User: What surface does this minibinder cover on its target, a tail assembly chaperone?

Target: MSDSDINEMVGSLFKELLDSVRVPEPLEVAPGLVVSNPTKKQANELMKATTEEDAQRIIFGDQFDRAMDLFDPQPIQVWNAFMEKYNEHFFRK

Starting binder: MTAIEKVYAALKVGKVAYALFMINVHHEYGEEGDPDLYFSDKEFEELLKAYRERKAEVEAEAANA

This is the structural model for those sequences.
């Protein structure tokens, strides 16, 4: 069994997992600013986060500066409303 | 600081949406059996109740400010 055959089997199972798992759709905050369901890495990092800023950096990733530029000049209630939408959209509880 | 302590600290300062976020994160992603990272179903329900009560307080305070 070649390395290519092994990789094809792993890739096929991985594709089947991707196709069978359902996650909430990405949440478009603004044009070009989209938040997707947390990845395995992001979930692990979120559990270790101790401040809201750390959690925000994890949620937005490389979009963090743009997201804060968008929200920072707005009333705090706008941010609170976004977090409520985030919770509702990804956790549905 | 444990996950429960993080949640109650956030509730104390009125960051209720963030508190709910952390409640969800630790209940959904935490490793079962690790009390620093994971909320059992019982803890989750107790924390949701605390969240709802605190949210009502914060909203009432904002309406009267």
């Amino acid at each position: 069994m070649s390395d290519s055959d092994i990789n094809e089997m792993v890739g096929s199972l991985f594709k089947e997992l991707l196709d069978s798992v359902r996650v909430p759709e990405p949440l478009e905050v603004a044009p070009g600013l989209v938040v997707s369901n947390p990845t395995k890495k992001q979930a692990n990092e979120l559990m270790k986060a101790t401040t809201e800023e750390d959690a925000q950096r994890i949620i937005f990733g490389d979009q963090f500066d743009r997201a804060m530029d968008l929200f920072d000049p707005q009333p705090i209630q706008v941010w609170n409303a976004f977090m409520e939408k985030y919770n509702e959209h990804f956790f549905r509880k | 600081m444990t996950a429960i302590e993080k949640v109650y600290a956030a509730l104390k300062v009125g960051k209720v949406a963030y508190a709910l976020f952390m409640i969800n994160v630790h209940h959904e992603y935490g490793e079962e059996g690790d009390p620093d990272l994971y909320f059992s179903d019982k803890e989750f329900e107790e924390l949701l109740k605390a969240y709802r009560e605190r949210k009502a307080e914060v909203e009432a305070e904002a309406a009267n400010a």

Reply: It covers a mostly helical patch, where the target's hydrophobic L46, M47, I59, M83, Y86 and F91 lie alongside polar E52, E84 and N87. The binder meets it mainly through helix 2. All structures and binding effects here are computed, and only experiments could confirm them.

User: With that binder as the template, what does H26Y+Y29F do?

Reply: The pair is predicted to be deleterious. In helix 2, F29 keeps the tyrosine's partners, and Y26 adds a hydrogen bond to the target's M47 backbone. However, binder K6 and F21 lose hydrogen bonds to target A49 and N87. Neither swap can be blamed alone.

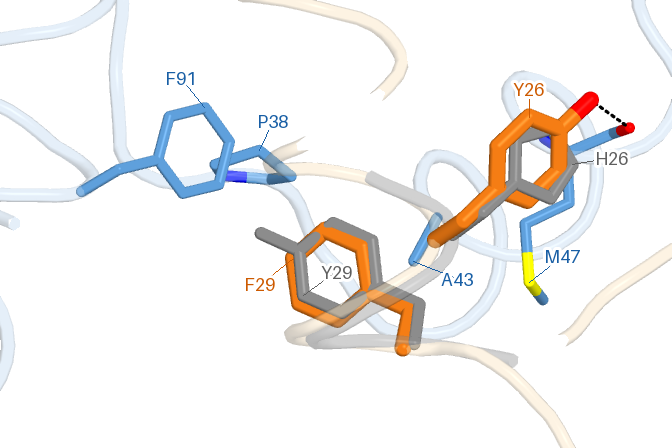
H26Y+Y29F near target P38, A43, M47 and F91, with old side chains gray, new ones orange and target residues blue. These views use one predicted model apiece and draw its polar contacts as dashes; the text goes by what most predictions agree on, which may be fewer bonds.

User: What about A17E?

Reply: A17E is predicted to be beneficial and enters the template. This helix 2 residue keeps its contact with target M83 and its backbone hydrogen bond to N87, and now reaches E84. The added packing may outweigh having two negative charges close together.

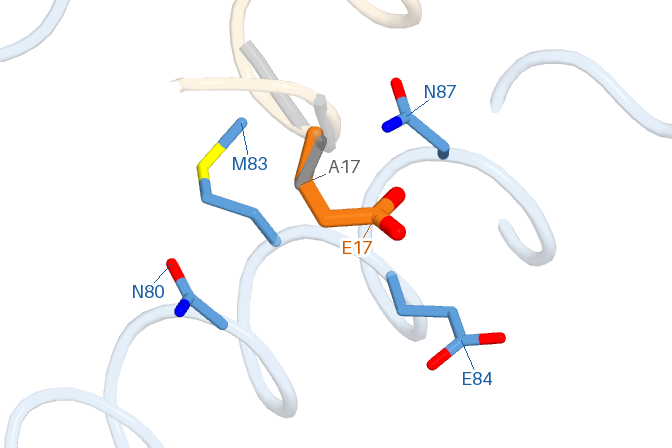
A17E beside target N80, M83, E84 and N87.

User: And E17N at the same position?

Reply: The prediction is deleterious, so E17 stays. Asparagine preserves the packing, removes the like-charge pairing and adds a hydrogen bond to the target's N80 backbone, so the contacts do not explain the result.

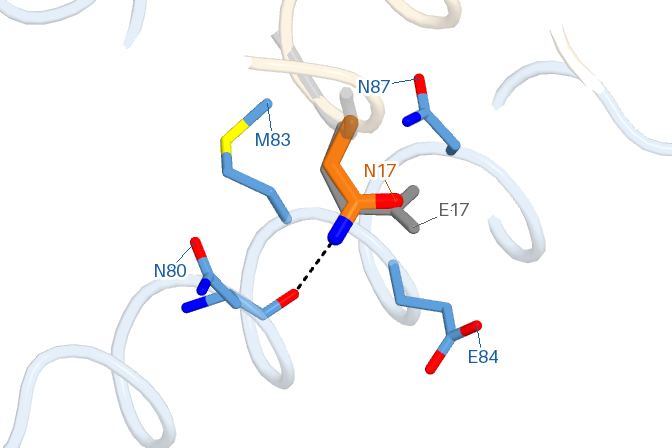
E17N beside target N80, M83, E84 and N87.

User: How does V25R fare?

Reply: It is predicted to be strongly deleterious. The template's V25, in helix 2, rests against target L46 and M47, whereas the mutant cannot be placed reliably on the target. A long, charged side chain probably suits this greasy spot poorly.

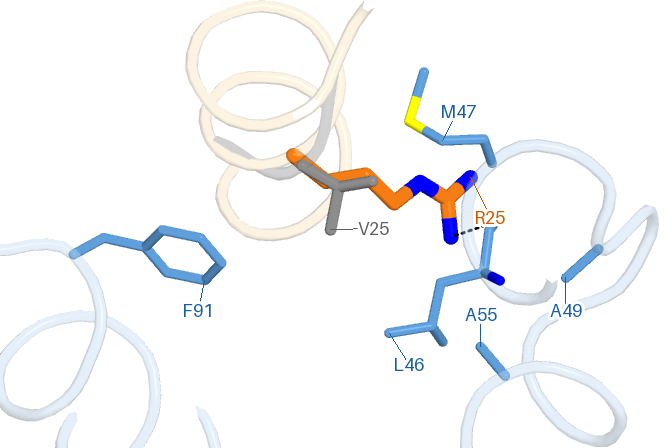
V25R with target L46, M47, A49, A55 and F91.

User: What happens with F21W?

Reply: A strongly deleterious effect is predicted. From the middle of helix 2, F21 nestles among target L46, I59, M83, Y86 and F91. Tryptophan gains A55 but loses F91, suggesting that its larger ring fits the pocket differently and less well.

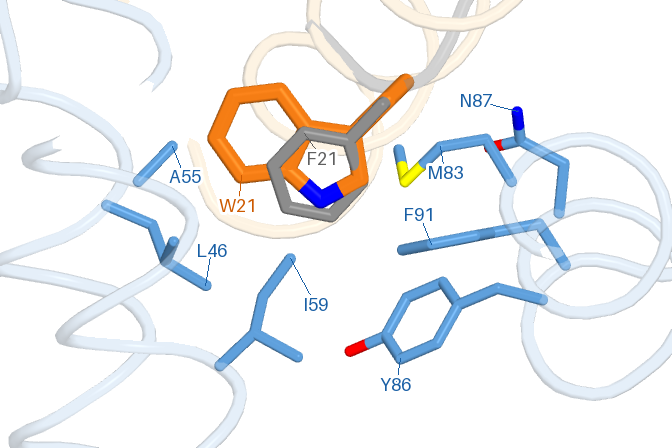
F21W among target L46, A55, I59, M83, Y86 and F91.

User: And K55A, in helix 3?

Reply: This swap is predicted to be deleterious. Binder K55 forms a salt bridge with target E84, while alanine makes no lasting contact. Losing that charge pairing is the likely cost.

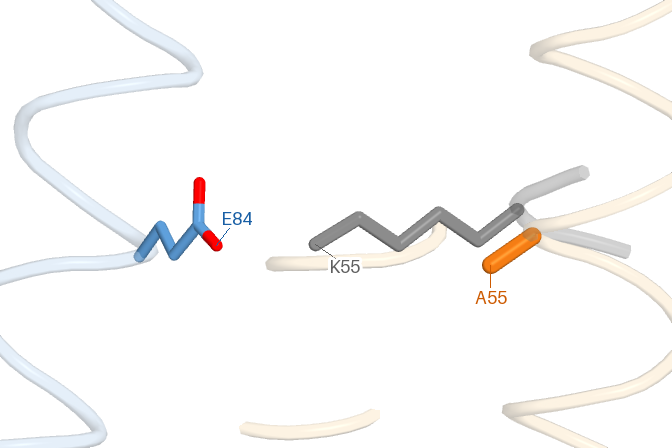
K55A opposite target E84.

User: What does M22L+D34E do?

Reply: Together they are predicted to be beneficial, and both join the template. M22 in helix 2 only grazes target L46, and L22 has no persistent contact, nor does loop position 34 in either form. Elsewhere, binder Y18 gains a hydrogen bond to the target's E52 backbone, F21 reaches target A55, and E28 forms a salt bridge with target K93. The benefit may be indirect, and cannot be assigned to one swap.

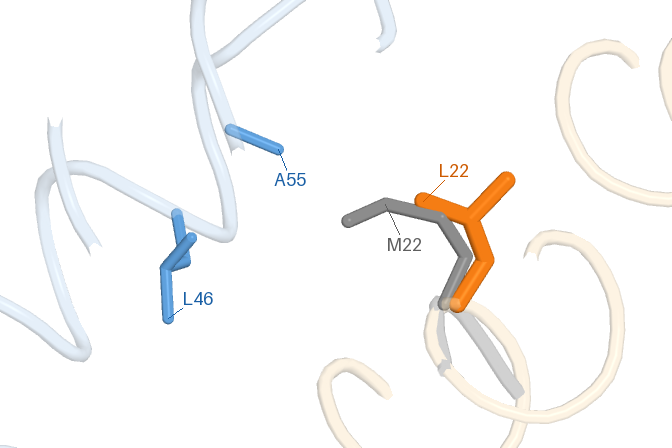
M22L near target L46 and A55.

User: How about Y18D+L20P?

Reply: This mutant is predicted to be strongly deleterious, with no dependable model of the complex. In the template, Y18 lies against target E52 and L20 against target N87. Aspartate might repel E52 and proline might distort helix 2, but their effects are not separated.

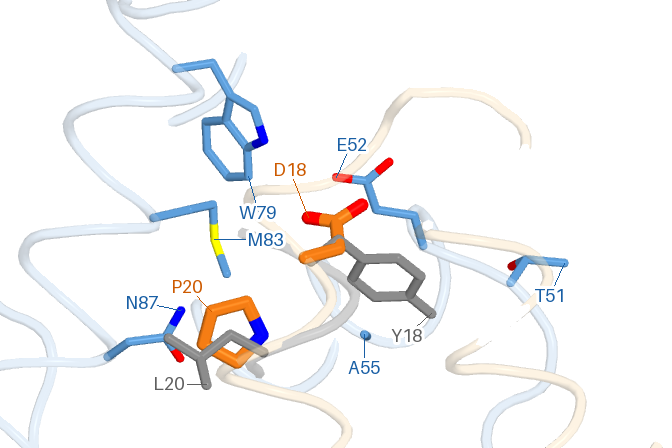
Y18D+L20P laid onto the template's pose, near target T51, E52, M83 and N87.

User: What is the effect of H26V?

Reply: It comes out as deleterious in the prediction. Valine still touches target M47, and binder E17 gains a hydrogen bond to target N87, but binder K6 loses its bond to the M47 backbone. That loss may contribute.

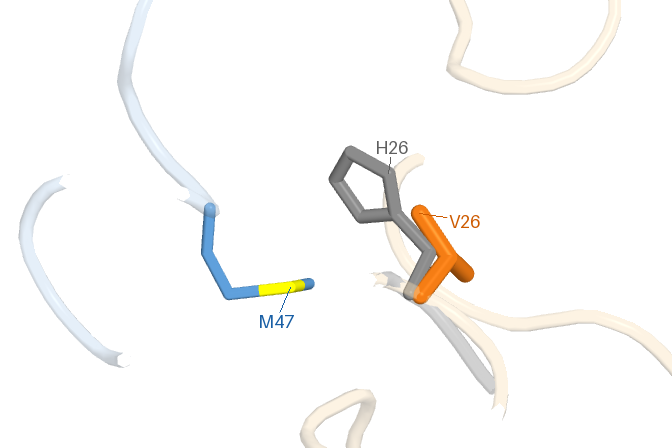
H26V beside target M47.

User: How does E17N behave in the current template?

Reply: It is again predicted to be deleterious. As before, asparagine retains target M83, E84 and N87 and bonds to the N80 backbone. The contacts leave the preference for glutamate unexplained.

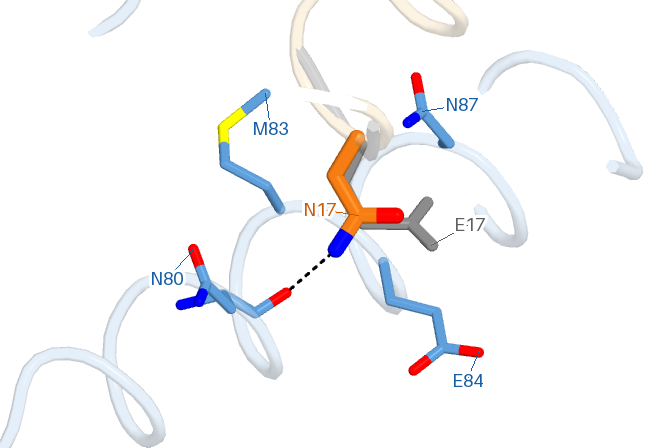
E17N with target N80, M83, E84 and N87.

User: And V25K?

Reply: V25K is predicted to be strongly deleterious. Lysine touches target L46 and bonds to its backbone, but gives up M47. Binder K6, F21 and E28 also lose polar links to target M47, N87 and K93, respectively. As with arginine, positive charge seems ill suited here.

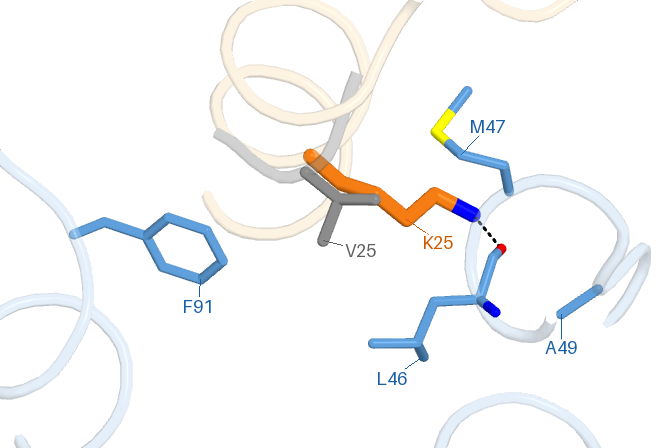
V25K near target L46, M47, A49 and F91.

User: What about Y29I?

Reply: The predicted effect is strongly deleterious. The binder's tyrosine spans target P38, A43, M47 and F91, while isoleucine reaches only A43 and M47. Binder F21 also loses target A55. A shorter, branched side chain apparently cannot cover what the ring does.

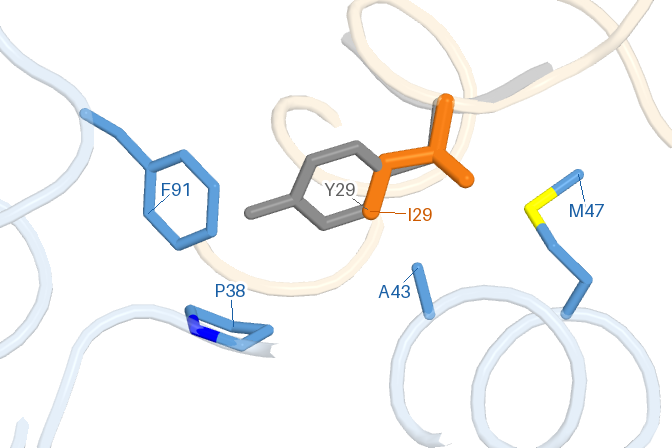
Y29I with target P38, A43, M47 and F91.

User: How does F21I compare with the template?

Reply: It is predicted to be strongly deleterious. Isoleucine keeps target M83 and Y86 but loses L46, A55, I59 and the backbone hydrogen bond to N87, and contacts shift along helix 2. Taken with F21W, this suggests a pocket matched to phenylalanine's size and shape.

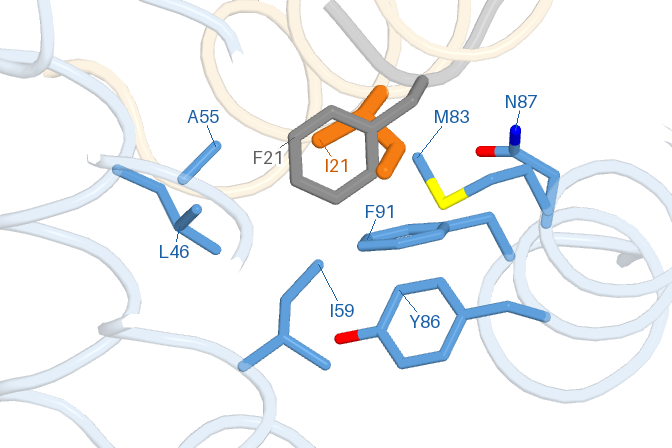
F21I among target L46, A55, I59, M83, Y86 and N87.

User: What does F39I do?

Reply: F39I is predicted to be beneficial and is carried into the template. Neither side chain at this binder loop position steadily touches the target, so the contacts offer no explanation.

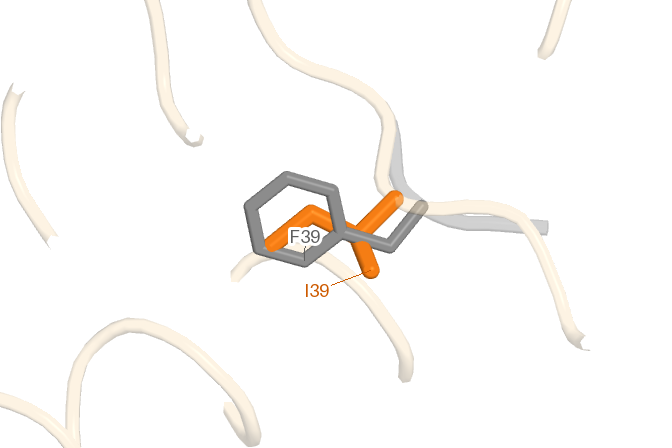
F39I, with no target residue near enough to draw.

User: And K15Y+E28W?

Reply: The combination is predicted to be deleterious. In helix 2, W28 keeps target F91 and also leans on K93. In the binder's loop, Y15 merely brushes target E52, where lysine makes a salt bridge. The lost bridge may outweigh the new packing, though neither swap is tested alone.

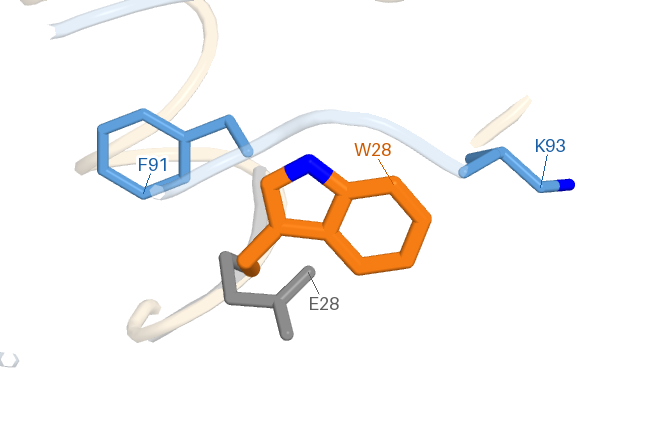
E28W beside target F91 and K93.

User: What happens with V25L?

Reply: It is predicted to be neutral, so the template keeps valine. Leucine covers the same target residues, L46 and M47. Nearby, binder F21 trades target A55 for F91, Y29 loses target P38, and Y18 bonds to the target's T51 backbone. The site seems to accept extra bulk that stays hydrophobic.

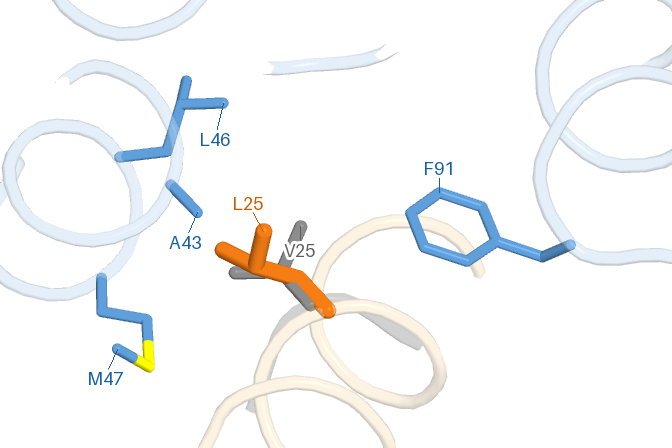
V25L near target A43, L46, M47 and F91.

User: And K6R+V25L?

Reply: This too is predicted to be neutral, leaving the template unchanged. From helix 1, K6 bonds to the backbones of target M47 and A49, while arginine keeps only A49. L25 holds valine's partners. Since V25L alone is neutral, K6R appears to change little alongside it.

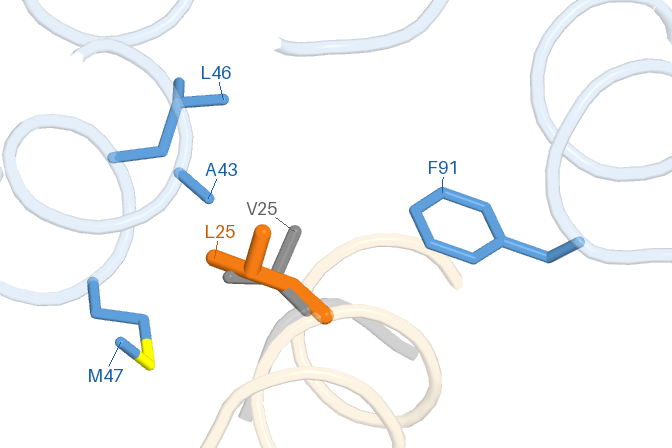
The V25L swap of K6R+V25L, near target A43, L46, M47 and F91.

User: Which design is best overall, and what does this target want from a binder?

Reply: The best carries A17E+M22L+D34E+F39I, together predicted to be strongly beneficial relative to the start.

Final binder: MTAIEKVYAALKVGKVEYALFLINVHHEYGEEGEPDLYISDKEFEELLKAYRERKAEVEAEAANA

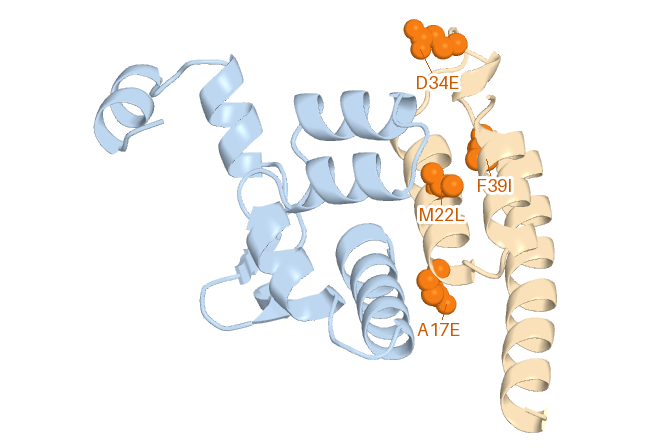
The final complex, with the target pale blue, the binder pale orange and the A17E+M22L+D34E+F39I side chains as orange spheres.

The predictions favor a hydrophobic face on binder helix 2: phenylalanine at 21 in the pocket lined by target L46, I59, M83 and Y86, valine or leucine at 25 against target L46 and M47, and tyrosine at 29 reaching target P38 and F91.

Around that core, they favor binder E17 over alanine or asparagine, H26 over valine, lysine or arginine at 6, and K55 opposite target E84. Keeping binder K15, Y18 and L20 is supported only by paired swaps. The L22 and E34 pair, and I39, are favored without steady target contact.

They most disfavor positive charge at binder position 25, tryptophan or isoleucine at 21, isoleucine at 29, and aspartate at 18 combined with proline at 20.